# Nanobody variants against the nucleoid-associated protein HMPREF9698_01083

The surface this nanobody covers on its target, the nucleoid-associated protein HMPREF9698_01083, consists of methionine-rich helices and a C-terminal loop. Every structure and binding effect described here comes from computation, not measurement.

Target sequence: MRGMGNMQGMMKKMKKMQKEMEEAQTKLNESQFTGSANNDLVQVTLNGEKKVQAVTIKEEIVDPEDKEIIEDLVQLAMNDALDKVDQETERVMGKYTKGLGGLPGF

Starting binder sequence: QWQLVESGGGLVQAGGSLRLSCTASGFLSDIALIGWYRQTAGNEREWVAFIIFGIFSQYADSVKGRFTISRDNAKNTVYLQMNSLKPEDTAVYYCAAILKAIGGVSWGQGTPVTVSS

This is the structural model for those sequences.
Amino acid sequence: MRGMGNMQGMMKKMKKMQKEMEEAQTKLNESQFTGSANNDLVQVTLNGEKKVQAVTIKEEIVDPEDKEIIEDLVQLAMNDALDKVDQETERVMGKYTKGLGGLPGF
Amino acid sequence: QWQLVESGGGLVQAGGSLRLSCTASGFLSDIALIGWYRQTAGNEREWVAFIIFGIFSQYADSVKGRFTISRDNAKNTVYLQMNSLKPEDTAVYYCAAILKAIGGVSWGQGTPVTVSS
Repeated sequence: MRGMGNMQGMMKKMKKMQKEMEEAQTKLNESQFTGSANNDLVQVTLNGEKKVQAVTIKEEIVDPEDKEIIEDLVQLAMNDALDKVDQETERVMGKYTKGLGGLPGF
Repeated sequence: QWQLVESGGGLVQAGGSLRLSCTASGFLSDIALIGWYRQTAGNEREWVAFIIFGIFSQYADSVKGRFTISRDNAKNTVYLQMNSLKPEDTAVYYCAAILKAIGGVSWGQGTPVTVSS
């Protein structure tokens, strides 16, 4: 019966790890990540699921004869926000993959 | 006993795409970790991508941005979408899973992928 104790201990560790990862993902989903372009002239805010929460464009760059500037700045701000989501997701979640370093091939 | 069946391997030109599939005989919810390893001739298997508890996907640095792992719980299937393939991606690709209740790794039989230059 010695092997049954190790199996129960491993199951508890896996359940704890799963719970912690679920809670961390929930916190990320509730967090806001703001990307900016050109000194905050355009800002894009995403949550941790990469859903757009807000887009802010300052009036001083709004020019109906040059919409490409607005399009470029929105793209830059969006990519900046996406990078921030990816960086924080890796920071929060990456530690759980290090705990798997004893598995074959890791 | 769990079984994993891979498909989707083949020959493709550099820059091309392939989608690998891995179908599990049980429910994916019983799996703590599932993903893909690959092996080139004369080398040990190396991990490529995996999904942990269905929550977080992790990729090897050599494939980040080119490969995407996903799962379809209704079909008990995990996919590896491989884009912008390079000759160094040539390998036998293995599906592998770790069940929540058991230690150790379950392996599929492998599906060969060849990327020609």

Residues are numbered sequentially along each chain, not by an antibody scheme. All mutations are in the binder, and each variant is compared with its parent sequence, the best design so far.

## 1. F56Y and G103E

Q: In CDR2, binder F56 rests against target M21, T89, M93 and T97; in CDR3, binder G103 grazes target M10. Does the F56Y/G103E variant improve binding?

A: Yes, an improvement is predicted, and this becomes the parent sequence. Y56 contacts target T89 and M93, while E103 lies against M10. Either mutation could be responsible.

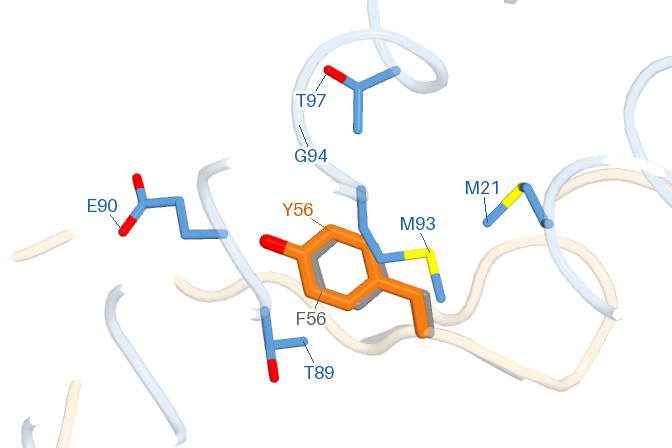
F56Y near target M21, T89, M93 and T97, with the old side chain gray, the new one orange and target residues blue. In every panel, a dashed line is a polar contact in that particular model; the text counts only contacts that most of the models share.

## 2. L33P, F53Q and I102L

Q: Binder L33 (CDR1) touches target L100 and L103, and binder F53 (CDR2) spans target M14, M17, Q18 and M21. Binder I102 (CDR3) has no consistent partner. Is L33P/F53Q/I102L an improvement or a regression?

A: A large predicted regression, so the parent stays. No reliable binding geometry emerges. Glutamine may suit the methionine patch poorly, or proline may distort CDR1.

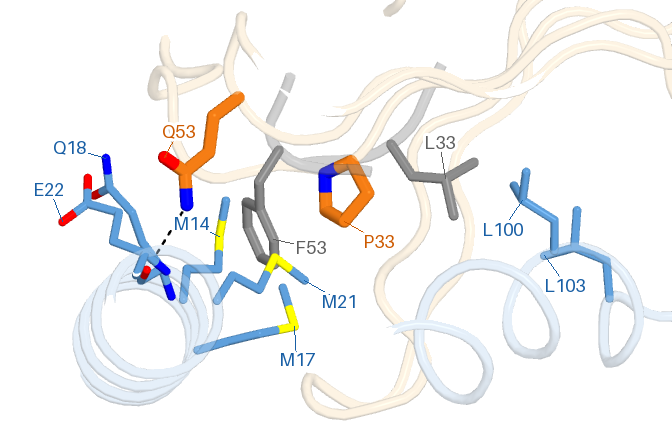
F53Q and L33P near target M14, M17, M21, L100 and L103.

## 3. Y56W

Q: Binder Y56 sits against target T89 and M93. Would you expect Y56W to destabilise the complex?

A: Yes, marked destabilisation is predicted, and tyrosine stays. The variant cannot be placed with confidence; the larger ring may be hard to accommodate in this parent.

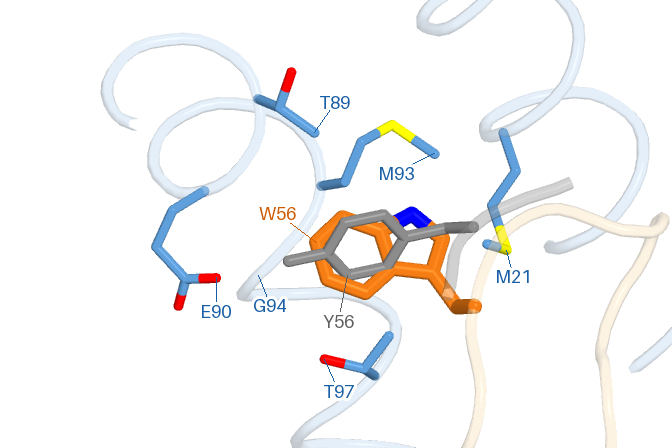
Y56W beside target T89, E90, M93 and T97.

## 4. L33A

Q: Binder L33 leans on L100 and L103 in the target's loop. After L33A, does the binder bind more or less avidly?

A: More avidly, the prediction suggests, and L33A is carried forward. A33 only brushes target L100, so contacts do not explain the gain. A smaller side chain may let its neighbours settle better.

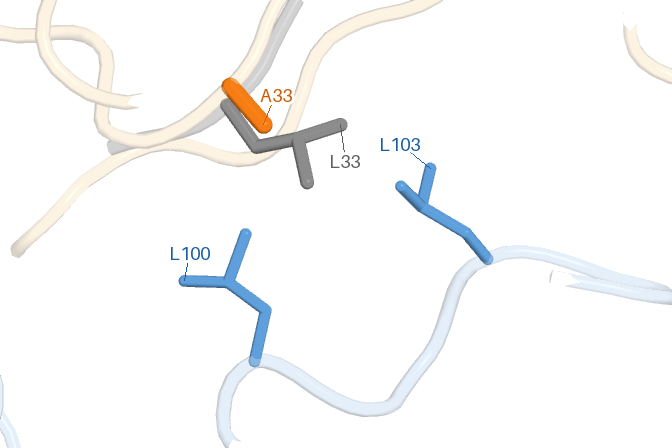
L33A beside target L100 and L103.

## 5. Y56W

Q: With A33 in place, binder Y56 touches target T89, M93 and T97. Would Y56W now be expected to raise or lower binding?

A: Lower it sharply, by prediction, so the parent stands. W56 contacts target E90, M93, G94 and T97 but loses T89. The shifted ring may fit less well here.

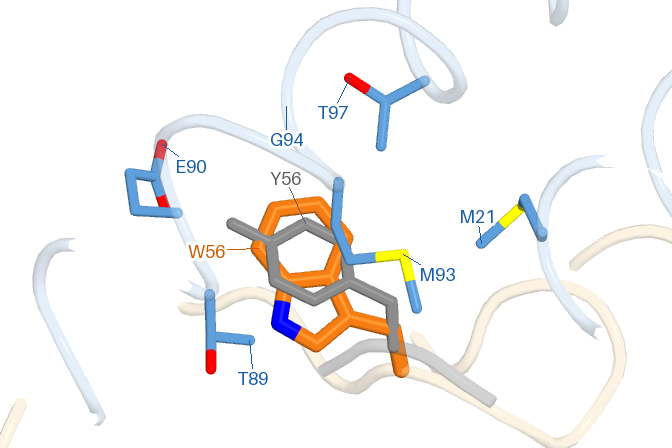
Y56W among target T89, E90, M93, G94 and T97.

## 6. I52L, F53L and A101E

Q: In CDR2, binder I52 contacts target M21 and L100, and binder F53 covers the methionine patch. Binder A101 (CDR3) skims target M7, M10 and M11. Does I52L/F53L/A101E improve binding?

A: No, a severe regression is predicted, with no dependable pose, and the variant is dropped. The leucines may be the wrong shape, or glutamate may be unwelcome beside methionines.

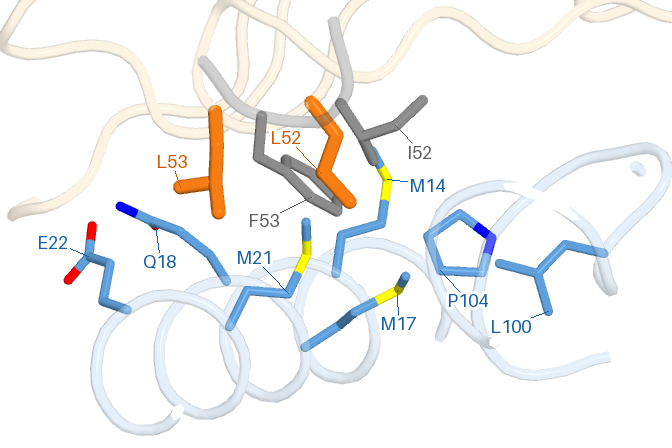
F53L and I52L near target M14, M17, M21 and L100.

## 7. F50L, F53L and I55L

Q: In CDR2, binder F50 meets target L103 and F106, binder F53 lies across target M14, M17, Q18 and M21, and binder I55 meets target M21, E22 and Q25. Is F50L/F53L/I55L an improvement or a regression?

A: A steep predicted regression, leaving the parent unchanged. No convincing complex is modelled. Leucine is still hydrophobic, so side-chain shape or size probably matters at one or more of these positions.

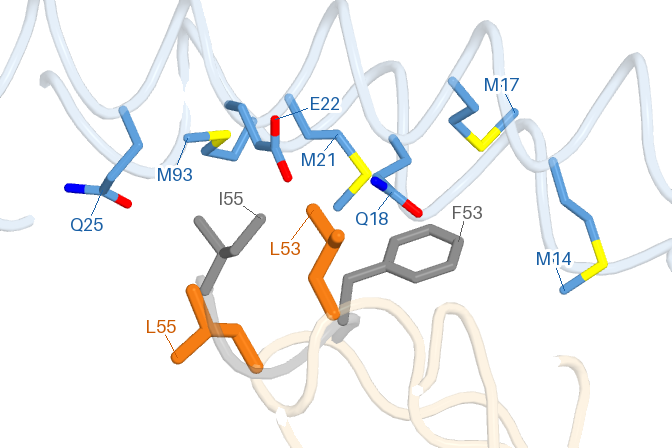
F53L and I55L near target M14, Q18, M21, E22 and Q25.

## 8. F53L and G104T

Q: Binder F53 covers the target's methionine patch, while binder G104 (CDR3) makes no lasting contact. Would you expect F53L/G104T to destabilise the complex?

A: Yes, it is predicted to be much less stable, and neither mutation is kept. Its placement is uncertain. Losing the ring is a plausible cause, though threonine could also restrict the CDR3 backbone.

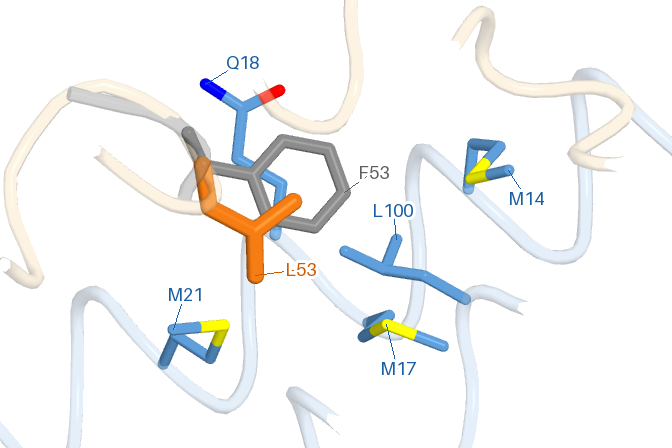
F53L, overlaid on the parent's pose, near target M14, M17, Q18 and M21.

## 9. I98Y, A101R and E103R

Q: In CDR3, binder I98 contacts target L103, binder A101 skims target M7, M10 and M11, and binder E103 rests on target M10. Would I98Y/A101R/E103R raise or lower binding?

A: Lower it greatly, the computation indicates, so the parent stays. No trustworthy pose results. Tyrosine may crowd the loop, and the arginines may be repelled by the target's lysine-rich helix.

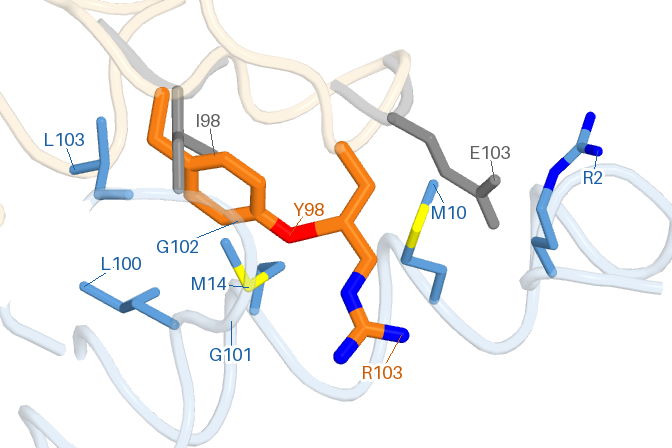
I98Y and E103R near target M10, M14, G102 and L103.

## 10. Q58K

Q: Binder Q58 (CDR2) hydrogen-bonds to target T97 and touches F106. After Q58K, does the binder bind more or less avidly?

A: More avidly, as modelled, and Q58K joins the parent sequence. K58 still touches target T97 and F106, but trades the hydrogen bond for a salt bridge with target E90. Binder Y56 also gains a hydrogen bond to E90, so engaging this acidic residue probably helps.

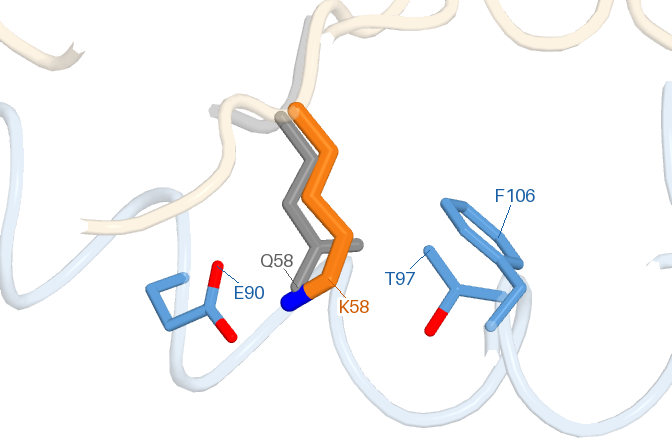
Q58K with target E90, T97 and F106.

## 11. F53L and V105T

Q: Binder F53 sits on the target's methionine patch, and binder V105 (CDR3) contacts target G102 and L103. Does F53L/V105T improve binding?

A: No, predicted binding is far worse, and the variant is set aside. As with the earlier F53L variants, no reliable pose is found. That casts suspicion on losing the aromatic ring without isolating it.

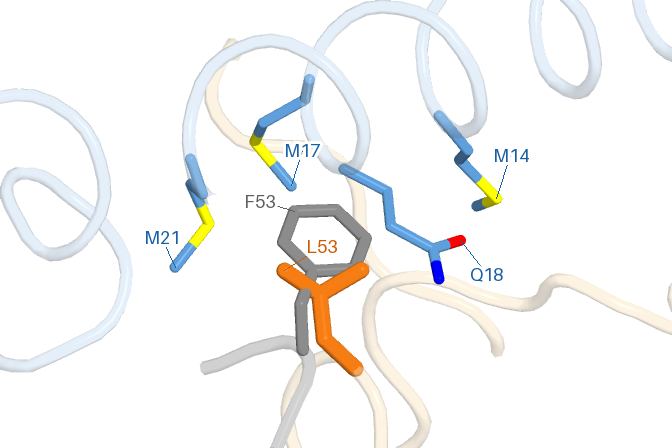
F53L facing target M14, M17, Q18 and M21.

## 12. I102T, E103G and V105T

Q: In CDR3, binder I102 grazes target M10, binder E103 rests on that same methionine, and binder V105 meets target G102 and L103. Is I102T/E103G/V105T an improvement or a regression?

A: A predicted improvement, and all three are carried forward. T102 contacts target M7, the restored G103 lightly touches target M10, M14 and G101, and T105 hydrogen-bonds to the backbone of target G102. Threonine resembles valine but adds a hydroxyl, which may help, although no single mutation can be credited.

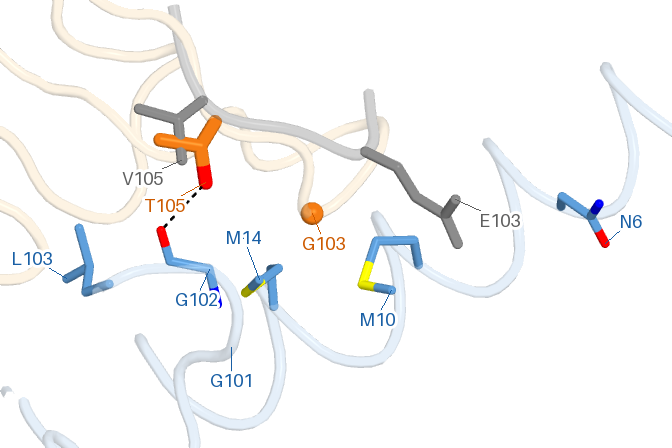
E103G and V105T near target M10, M14, G101, G102 and L103.

## 13. I55K, Y56M and T105H

Q: Binder I55 contacts target M21, E22 and Q25, binder Y56 contacts target T89, M93 and T97, and binder T105 bonds to target G102. Would you expect I55K/Y56M/T105H to destabilise the complex?

A: Yes, strong destabilisation is predicted, and the parent is retained. With no credible pose the cause is unclear; hydrophobic packing and the backbone hydrogen bond may both suffer.

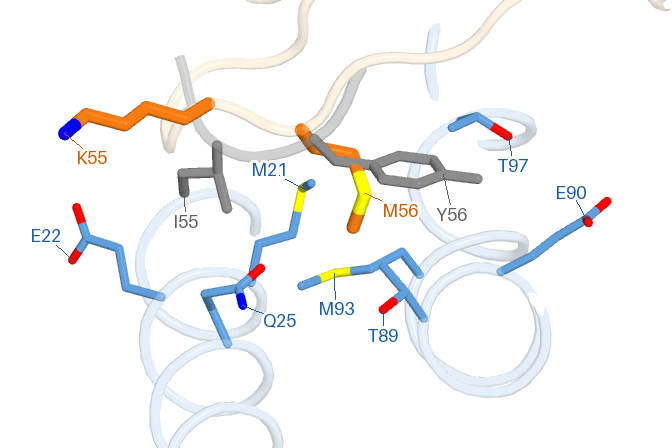
Y56M and I55K, overlaid on the parent's pose, near target M21, E22, Q25, T89 and M93.

## 14. Y56T

Q: The ring of binder Y56 lies against target T89, M93 and T97. After Y56T, does the binder bind more or less avidly?

A: Far less avidly, by prediction, so tyrosine stays. No clear binding mode emerges. Threonine keeps a hydroxyl but probably lacks the reach to cover this helix.

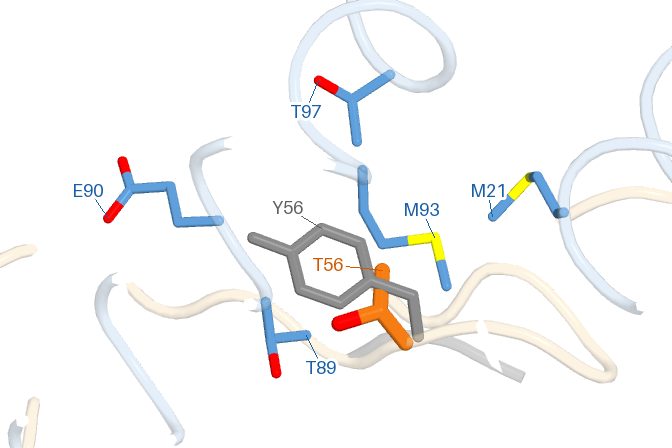
Y56T, overlaid on the parent's pose, near target T89, M93 and T97.

## 15. Y56S

Q: Given the same contacts of binder Y56 with target T89, M93 and T97, would Y56S raise or lower binding?

A: It is expected to lower binding substantially and is not kept. The pose is unreliable, again suggesting that a hydroxyl cannot replace the ring.

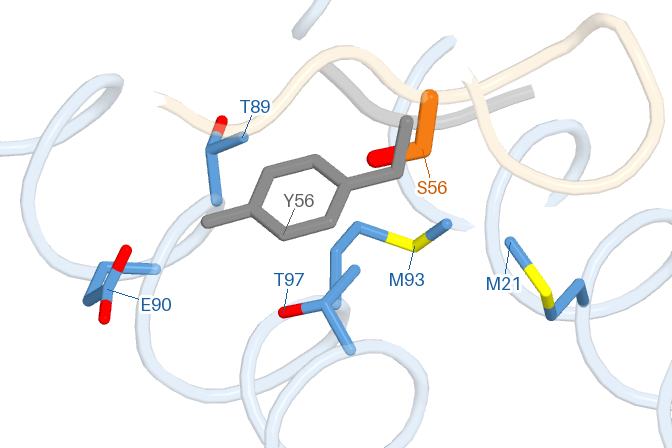
Y56S near target T89, E90, M93 and T97.

## 16. Y56W

Q: In a parent now carrying K58, T102 and T105, binder Y56 still touches target T89, M93 and T97. Does Y56W improve binding here?

A: No; predicted binding is about the same, and the parent stays. W56 keeps those contacts and adds target E90 and G94. Binder K58 regains its salt bridge to E90, which is absent from this parent's model. Retaining T89 and forming that bridge may explain why tryptophan is now tolerated.

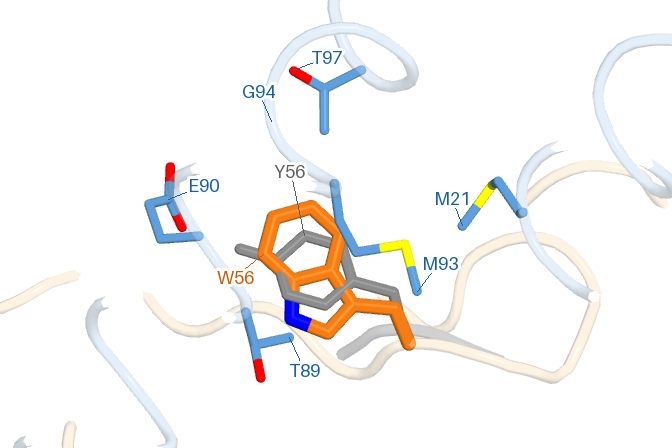
Y56W against target T89, E90, M93, G94 and T97.

## What this target wants from a binder

The best design is variant 12, which differs from the start by L33A, F56Y, Q58K, I102T and V105T. It is predicted to bind far better than the start, with moderate confidence in the modelled interface.

Final binder sequence: QWQLVESGGGLVQAGGSLRLSCTASGFLSDIAAIGWYRQTAGNEREWVAFIIFGIYSKYADSVKGRFTISRDNAKNTVYLQMNSLKPEDTAVYYCAAILKATGGTSWGQGTPVTVSS

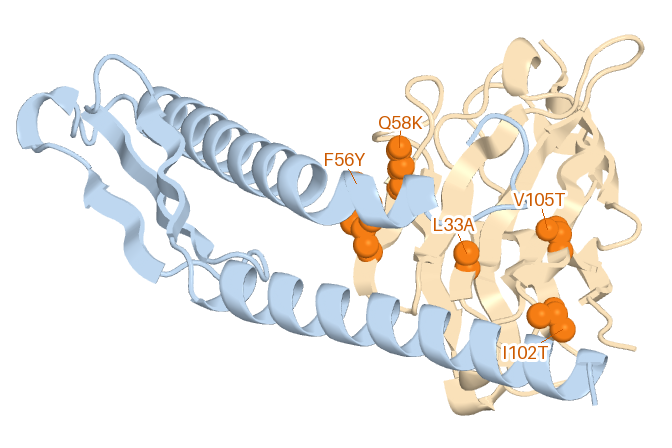
The final complex, with the target pale blue, the binder pale orange and side chains that differ from the start as orange spheres.

The predictions favor a hydrophobic, aromatic CDR2. Binder F53 covers target M14, M17, Q18 and M21, flanked by binder I52 and I55, while binder Y56 covers target T89, M93 and T97. Binder Y37, W47, F50, I98 and W107 hold the target's C-terminal loop, and binder K100 hydrogen-bonds to target Q18, though none of these is tested alone.

Around this core, they favor a small alanine at binder position 33, lysine at 58 near target E90, and threonines at 102 and 105, introduced together with glycine at 103. They disfavor small polar residues at 56, where tryptophan is at best neutral. Replacing binder F53 or placing a charge at 101 also looks risky: every such variant is predicted to bind far worse, although each carries other mutations too.